Side-chain swaps in a minibinder against a bacterial response regulatory domain

The starting design was an 89-residue minibinder that laid its first and third helices against a bacterial response regulatory domain-containing protein.

Target sequence: MLKLIHVEDDADIREIAKMSLDLAGDFEVVQCDCGEDALEKVQDYTPDVILLDMMMPGMTGRQTLEEMRKLPHLADVPAIFMTARAQHAEIEELRNVGAADVISKPFDPMSLADQIKNAIRK

Starting binder sequence: GEKEILMKLIKKLNELVKKDEVDYEKAKEVIEEISKIVKSPKLLAFILHSAVNLAKSKKNKKRLRELVKMSGEKFLKKRGLEEYEYLFN

Structure prediction before any mutation:
Amino acid sequence: MLKLIHVEDDADIREIAKMSLDLAGDFEVVQCDCGEDALEKVQDYTPDVILLDMMMPGMTGRQTLEEMRKLPHLADVPAIFMTARAQHAEIEELRNVGAADVISKPFDPMSLADQIKNAIRK
Amino acid sequence: GEKEILMKLIKKLNELVKKDEVDYEKAKEVIEEISKIVKSPKLLAFILHSAVNLAKSKKNKKRLRELVKMSGEKFLKKRGLEEYEYLFN
Repeated sequence: MLKLIHVEDDADIREIAKMSLDLAGDFEVVQCDCGEDALEKVQDYTPDVILLDMMMPGMTGRQTLEEMRKLPHLADVPAIFMTARAQHAEIEELRNVGAADVISKPFDPMSLADQIKNAIRK
Repeated sequence: GEKEILMKLIKKLNELVKKDEVDYEKAKEVIEEISKIVKSPKLLAFILHSAVNLAKSKKNKKRLRELVKMSGEKFLKKRGLEEYEYLFN
């Protein structure tokens, strides 16, 4: 079982992602609807992988990861961003903050789990 | 449960759209079944566009986008949600 924290403000996207990951059966999924809640959650929790929506109201996915990286127990936890925009400049910026991979939205619910597992093996 | 049925329908749609020759009548039928379960326009559009992205050729993608637009318009009209038409373009 891989512990995954998923940070996503859209309830519909949280629902389909949860169903996708539950279908695979390899994940213990914790979901947060904002960066601030996720930051509070991870004070006493160490996920095996961080899945972050890039565009959220208030604290962005990028800002959320930057703050998480200030916590020593999260320094090396792989992070994957989900974004509707995959322009080279945005991808390079995400790599600069330590993203292991970027997943385009809409993601395929049938392959999400494999995409994540492949990203953390690299 | 409805979640299991939905995931099976999504899988079926994905398999249909990946074929070199897409059975568009069957794809339309599967989309209609998904539409009976999914009530959110945003979630439906997400599911349908994710399937279109799996299509193998430009020709299939173009035809599937037309099907998604038509199916989305039907879904929205039945529910009085025409303001969400942009989601299915």

Along the binder's first helix, K3 and M7 rested on target M19, while M7, I10 and K11 gathered around target M110, and N14 hydrogen-bonded to target D108. From a binder loop, S40 hydrogen-bonded to target D12. On the third helix, K42 formed a salt bridge with target D10, and L43, F46, S50 and L54 covered a strip running from target D12 to target D108.

Every structure here was computed, and every statement about binding rests on a prediction for the interface, not a measurement. Each step made one swap in the best binder so far, called the reference.

1. S50->N changed a small third-helix residue that sat against target P106. Computed binding went down sharply. The asparagine kept that contact and added a hydrogen bond to the backbone of target D108, but binder I10 left target M110 and binder K42 lost its salt bridge. The larger side chain may have nudged the two surfaces out of register.

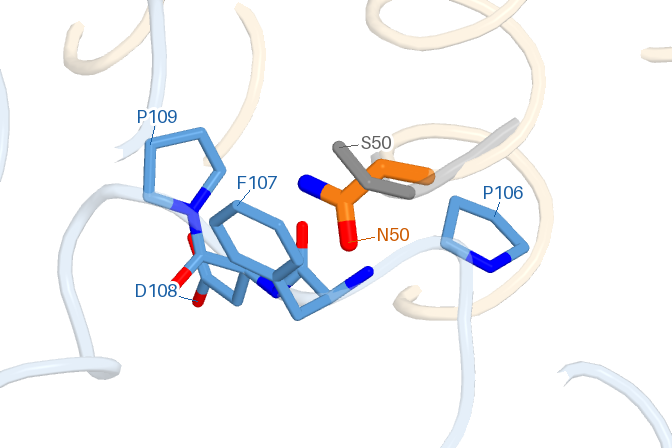
S50->N beside target P106, F107, D108 and P109, with the old side chain gray, the new one orange and target residues blue. Only one of the repeated predictions is pictured each time, with dashes for its possible hydrogen bonds; the text counts only contacts that most of the models share.

2. H49->I replaced the neighboring histidine, which only grazed target P106. Predicted affinity was lower than for the reference. The isoleucine settled more fully against that proline, ordinarily a good partner for a nonpolar side chain, so the contacts did not explain the loss.

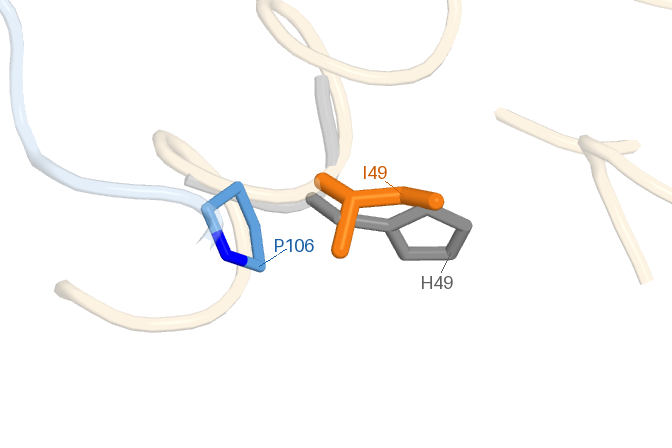
H49->I shown with target P106.

3. L54->F put an aromatic ring where a third-helix leucine had leaned on target D108. The swap was predicted to be severely damaging. No reliable arrangement of the complex emerged, leaving no new contacts to inspect. Possibly the rigid ring did not fit the space that leucine had occupied.

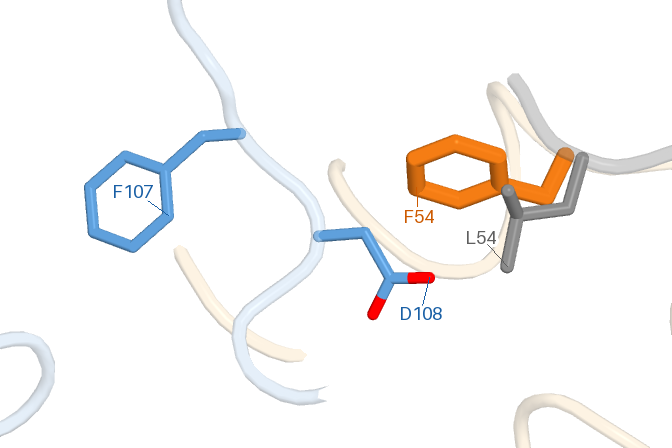
L54->F near target F107 and D108.

4. F46->L altered the third-helix residue that lay among target I13, I16, P106 and F107. Predicted binding was far weaker, and the binder could not be placed with confidence. The phenylalanine had bridged a target helix and loop, and leucine, although also hydrophobic, probably lacked the breadth to span them.

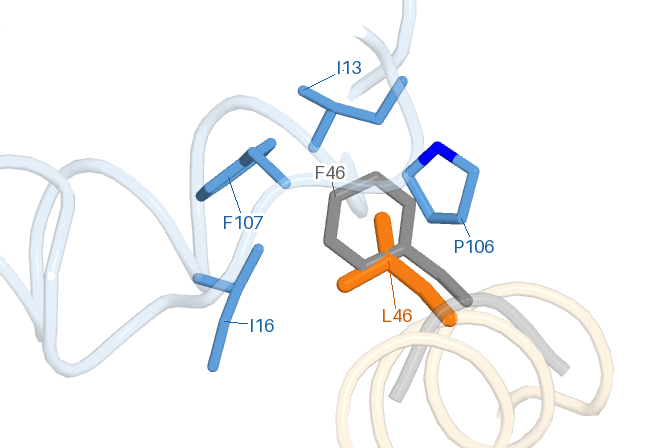
F46->L among target I13, I16, P106 and F107.

5. N14->I exchanged the first-helix asparagine that hydrogen-bonded to target D108 for a branched hydrocarbon. Computed binding fell steeply, with no dependable model of the complex. An isoleucine side chain cannot donate a hydrogen bond, so the target's carboxylate presumably lost a partner it needed.

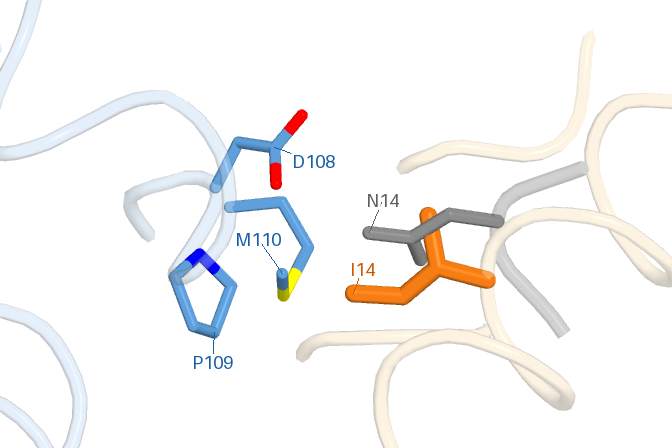
N14->I alongside target D108, P109 and M110.

6. S50->A removed the hydroxyl from the serine resting on target P106. This was predicted to be advantageous, and the variant became the reference. Alanine kept the proline contact and binder I10 gained one with target P109, although binder K42 lost its salt bridge to target D10. Together with step 1, this suggested a tight spot suited to a small nonpolar group. Alanine's preference for helices may also have helped.

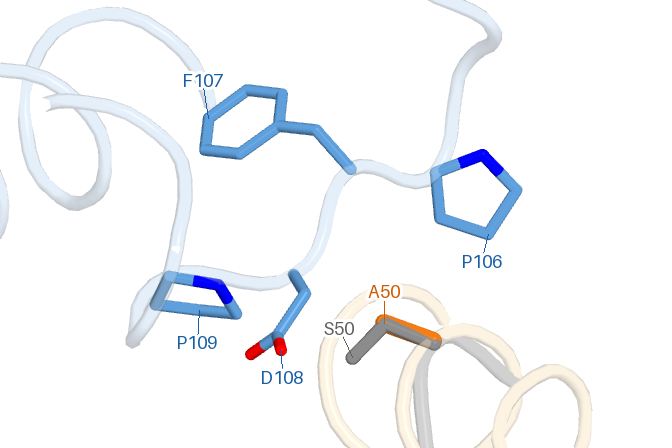
S50->A facing target P106, F107, D108 and P109.

7. K11->M, made with A50 now in place, changed a first-helix lysine that lay against target M110. Predicted binding was weaker. Methionine touched the same target residue, so the contacts offered no clear cause. The lysine's positive charge might have been useful near this acidic face of the target.

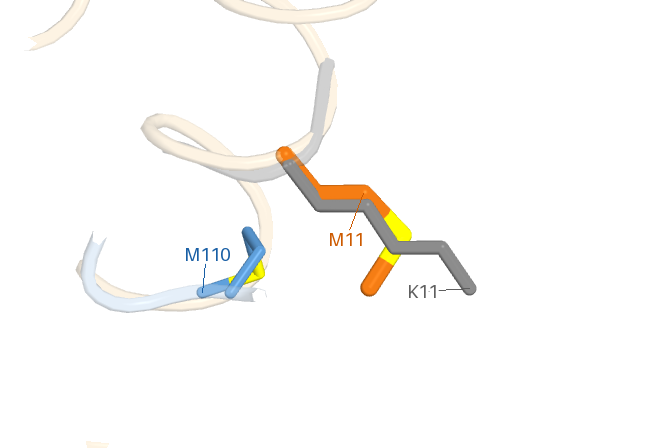
K11->M next to target M110.

8. H49->Y placed a larger ring at the histidine that skimmed target P106. Predicted affinity came out much lower. The tyrosine hardly reached the proline either, and binder K42 even recovered its salt bridge with target D10. As in step 2, the preference for histidine had no evident source in the contacts.

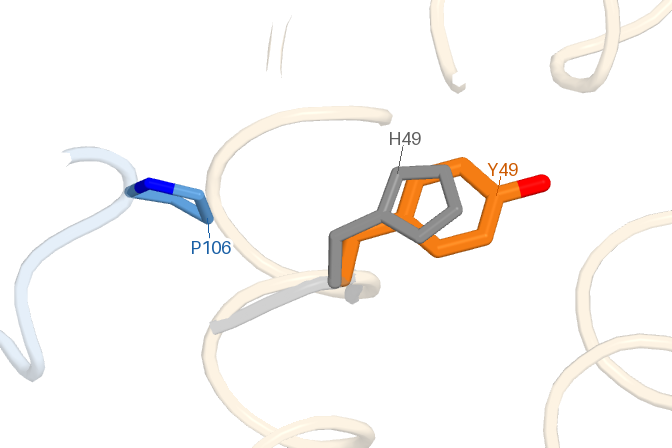
H49->Y in the vicinity of target P106.

9. L43->Y enlarged a leucine near the start of the third helix, where it touched target D12 and I16. Computed binding dropped a long way. Tyrosine kept both contacts and reached target E15, while binder M7 gained target P109 and left target S20, which it had touched in the reference. That change on another helix hinted that the bulky ring had shifted how the binder sat.

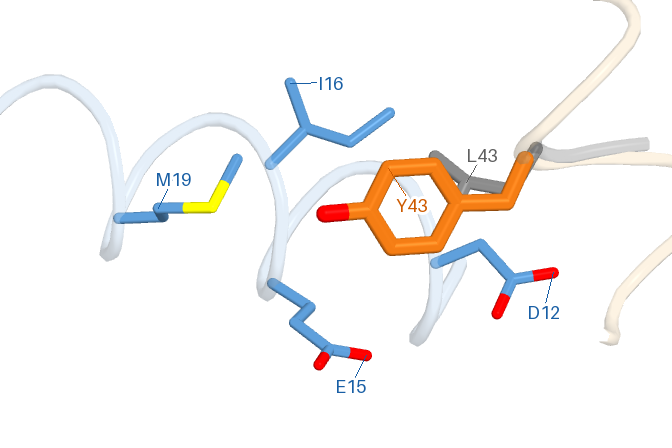
L43->Y with target D12, E15, I16 and M19.

10. I10->T changed the first-helix isoleucine nestled against target P109 and M110. The prediction was for much weaker binding. Threonine, shorter and more polar, made only glancing contact with either residue. The likely cost was the loss of hydrophobic cover over this part of the target loop.

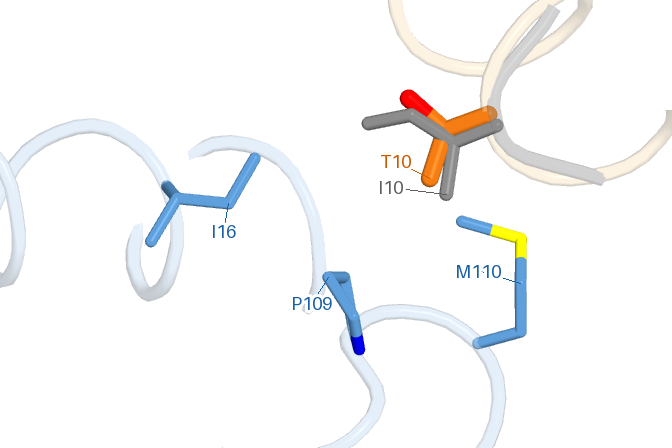
I10->T amid target I16, P109 and M110.

11. L54->S put a small polar residue in place of the leucine beside target D108. It was predicted to be highly damaging. The serine scarcely reached the aspartate. Since phenylalanine had also fared badly, the position seemed to call for a side chain of about leucine's size and shape.

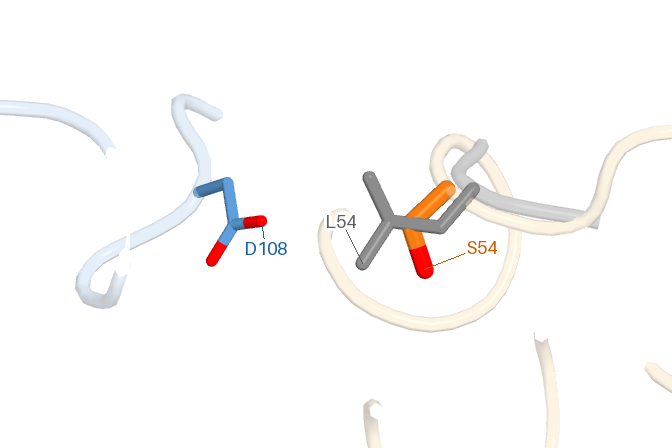
L54->S opposite target D108.

12. S40->N lengthened the loop residue that hydrogen-bonded to target D12. Predicted affinity was far lower, and the binder's position became uncertain. Asparagine can form hydrogen bonds too, so what mattered was perhaps serine's short reach, or its ability to cap the start of the third helix.

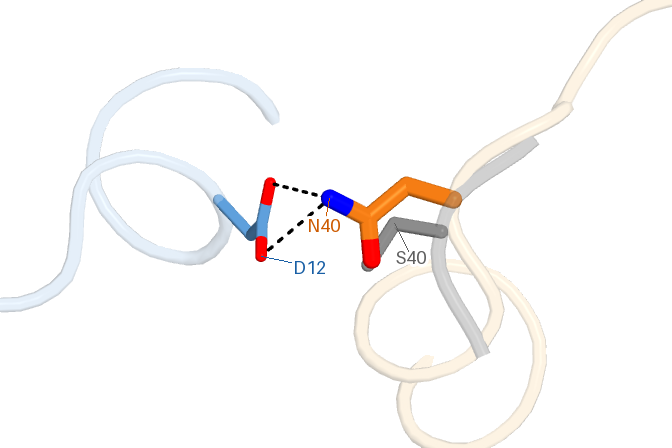
S40->N close to target D12.

13. N14->F brought an aromatic side chain to the site of the hydrogen bond with target D108. Computed binding went down heavily, and no trustworthy placement was found. Like isoleucine, phenylalanine had no donor to offer the carboxylate, which strengthened the case for a polar partner here.

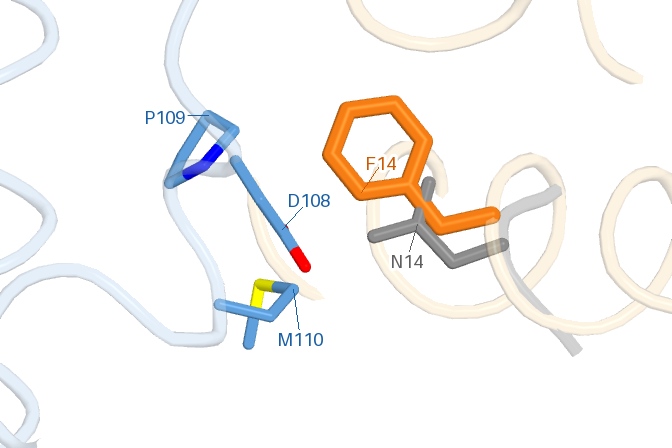
N14->F beside target D108, P109 and M110.

14. F46->R substituted a long, charged side chain for the ring lying on target I13, I16, P106 and F107. Predicted binding weakened greatly, without a credible bound structure. Despite the acidic residues nearby, this patch was nonpolar, and it probably could not repay the cost of stripping water from a charge.

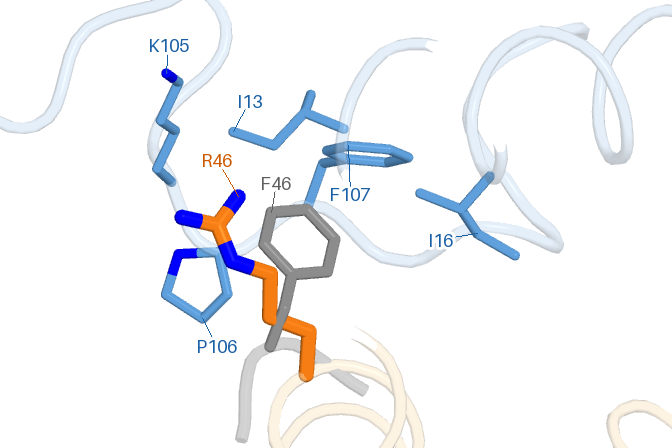
F46->R with target I13, I16, K105, P106 and F107.

15. M7->Y replaced a flexible first-helix methionine that contacted target M19, S20 and M110. The result was a much lower predicted affinity. Tyrosine held on to target M110 and found target L23, but gave up the other two. A stiff ring seemed less able than methionine to follow the surface between the target's helix and loop.

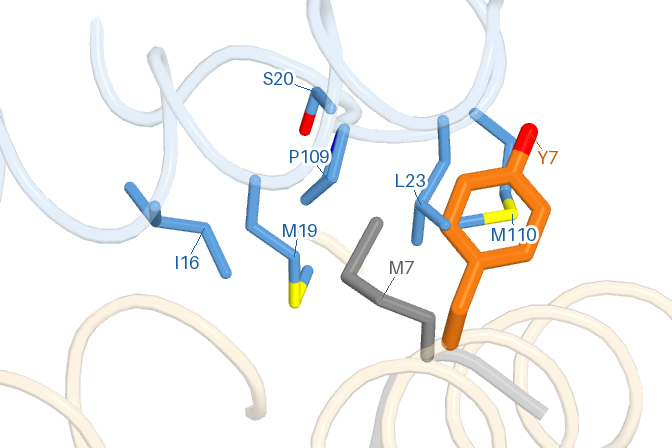
M7->Y among target I16, M19, S20, L23, P109 and M110.

16. L43->Q introduced an amide where leucine met target D12 and I16. Computed binding went up, and this design, carrying A50 and Q43, became the reference. Glutamine preserved both contacts and added hydrogen bonds to target E15 and the backbone of target D12. Binder K42 also came against target D12, and binder M7 traded target M110 for P109. The site appeared to suit a slender side chain that could lie along the surface and bond through its tip.

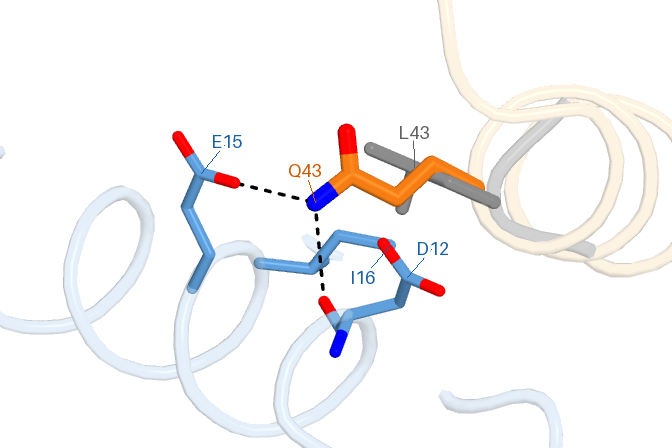
L43->Q facing target D12, E15 and I16.

17. Q43->E put an acid in place of the amide that touched target I16 and bonded to target E15 and the D12 backbone. This was predicted to be very damaging, and the complex could not be modelled reliably. Glutamate has nearly the same shape, but it lacks the amide's donor group and would probably have been repelled by both target acids.

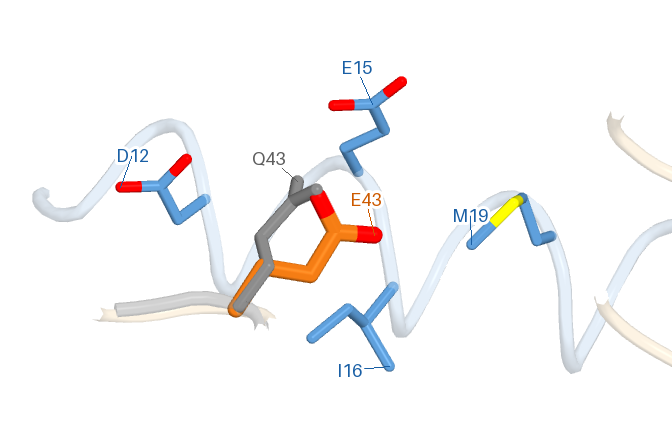
Q43->E laid onto the earlier design's pose, with target D12, E15, I16 and M19.

18. N14->I, now alongside A50 and Q43, again replaced the asparagine bonded to target D108. Predicted binding was far weaker than for the reference. This time the contacts could be read: isoleucine and binder M7 both touched target M110, and binder L54 regained contact with target D108, but the hydrogen bond was gone. The added packing apparently could not make up for it.

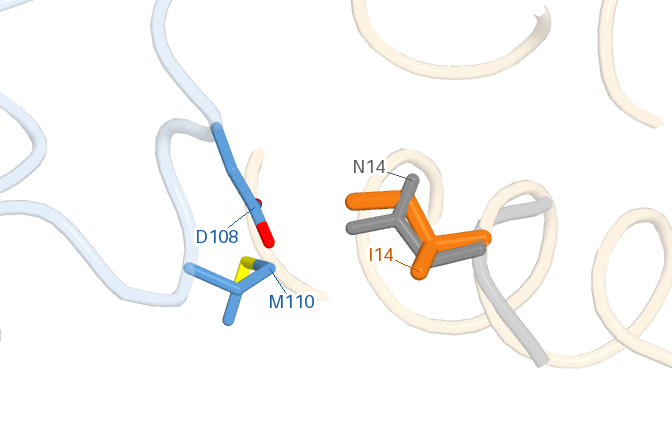
N14->I shown with target D108 and M110.

The best design overall was the reference from step 16, carrying S50->A + L43->Q. Its predicted affinity was much higher than that of the starting design, and its interface was modelled with confidence.

Final binder sequence: GEKEILMKLIKKLNELVKKDEVDYEKAKEVIEEISKIVKSPKQLAFILHAAVNLAKSKKNKKRLRELVKMSGEKFLKKRGLEEYEYLFN

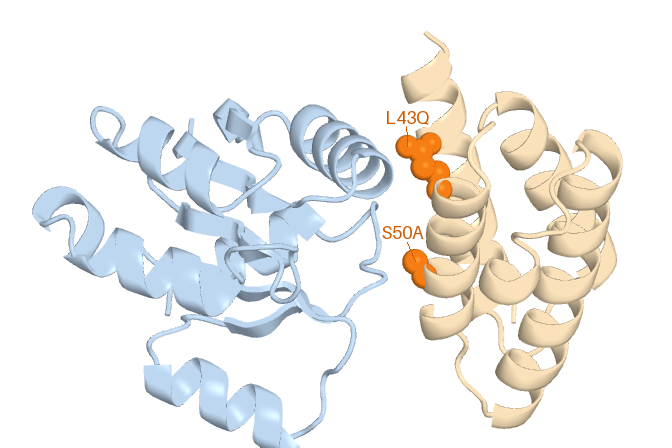
The whole final complex, with the target pale blue, the binder pale orange and the side chains that differ from the start as orange spheres.

Against this target, the predictions favored a closely fitted hydrophobic center. That meant phenylalanine at binder position 46 across target I13, I16, P106 and F107, a small alanine at 50 against target P106, isoleucine at 10 over target P109 and M110, and a pliable methionine at 7 beside target M19. At the acidic edges they favored neutral hydrogen-bond donors: binder N14 for target D108, binder S40 for target D12, and binder Q43 for target E15 and the D12 backbone. Binder K11, H49 and L54 were preferred to the alternatives tried, for less evident reasons, whereas the salt bridge to target D10 appeared dispensable.

The predictions argued against extra bulk at binder positions 7, 40, 43, 50 and 54, smaller side chains at 10, 46 and 54, a hydrophobic residue at 14, a positive charge at 46 and an acid at 43. Added contact alone was a poor guide, and computed binding rose only when a new side chain kept the old one's contacts while seeming to match the local space and polarity better.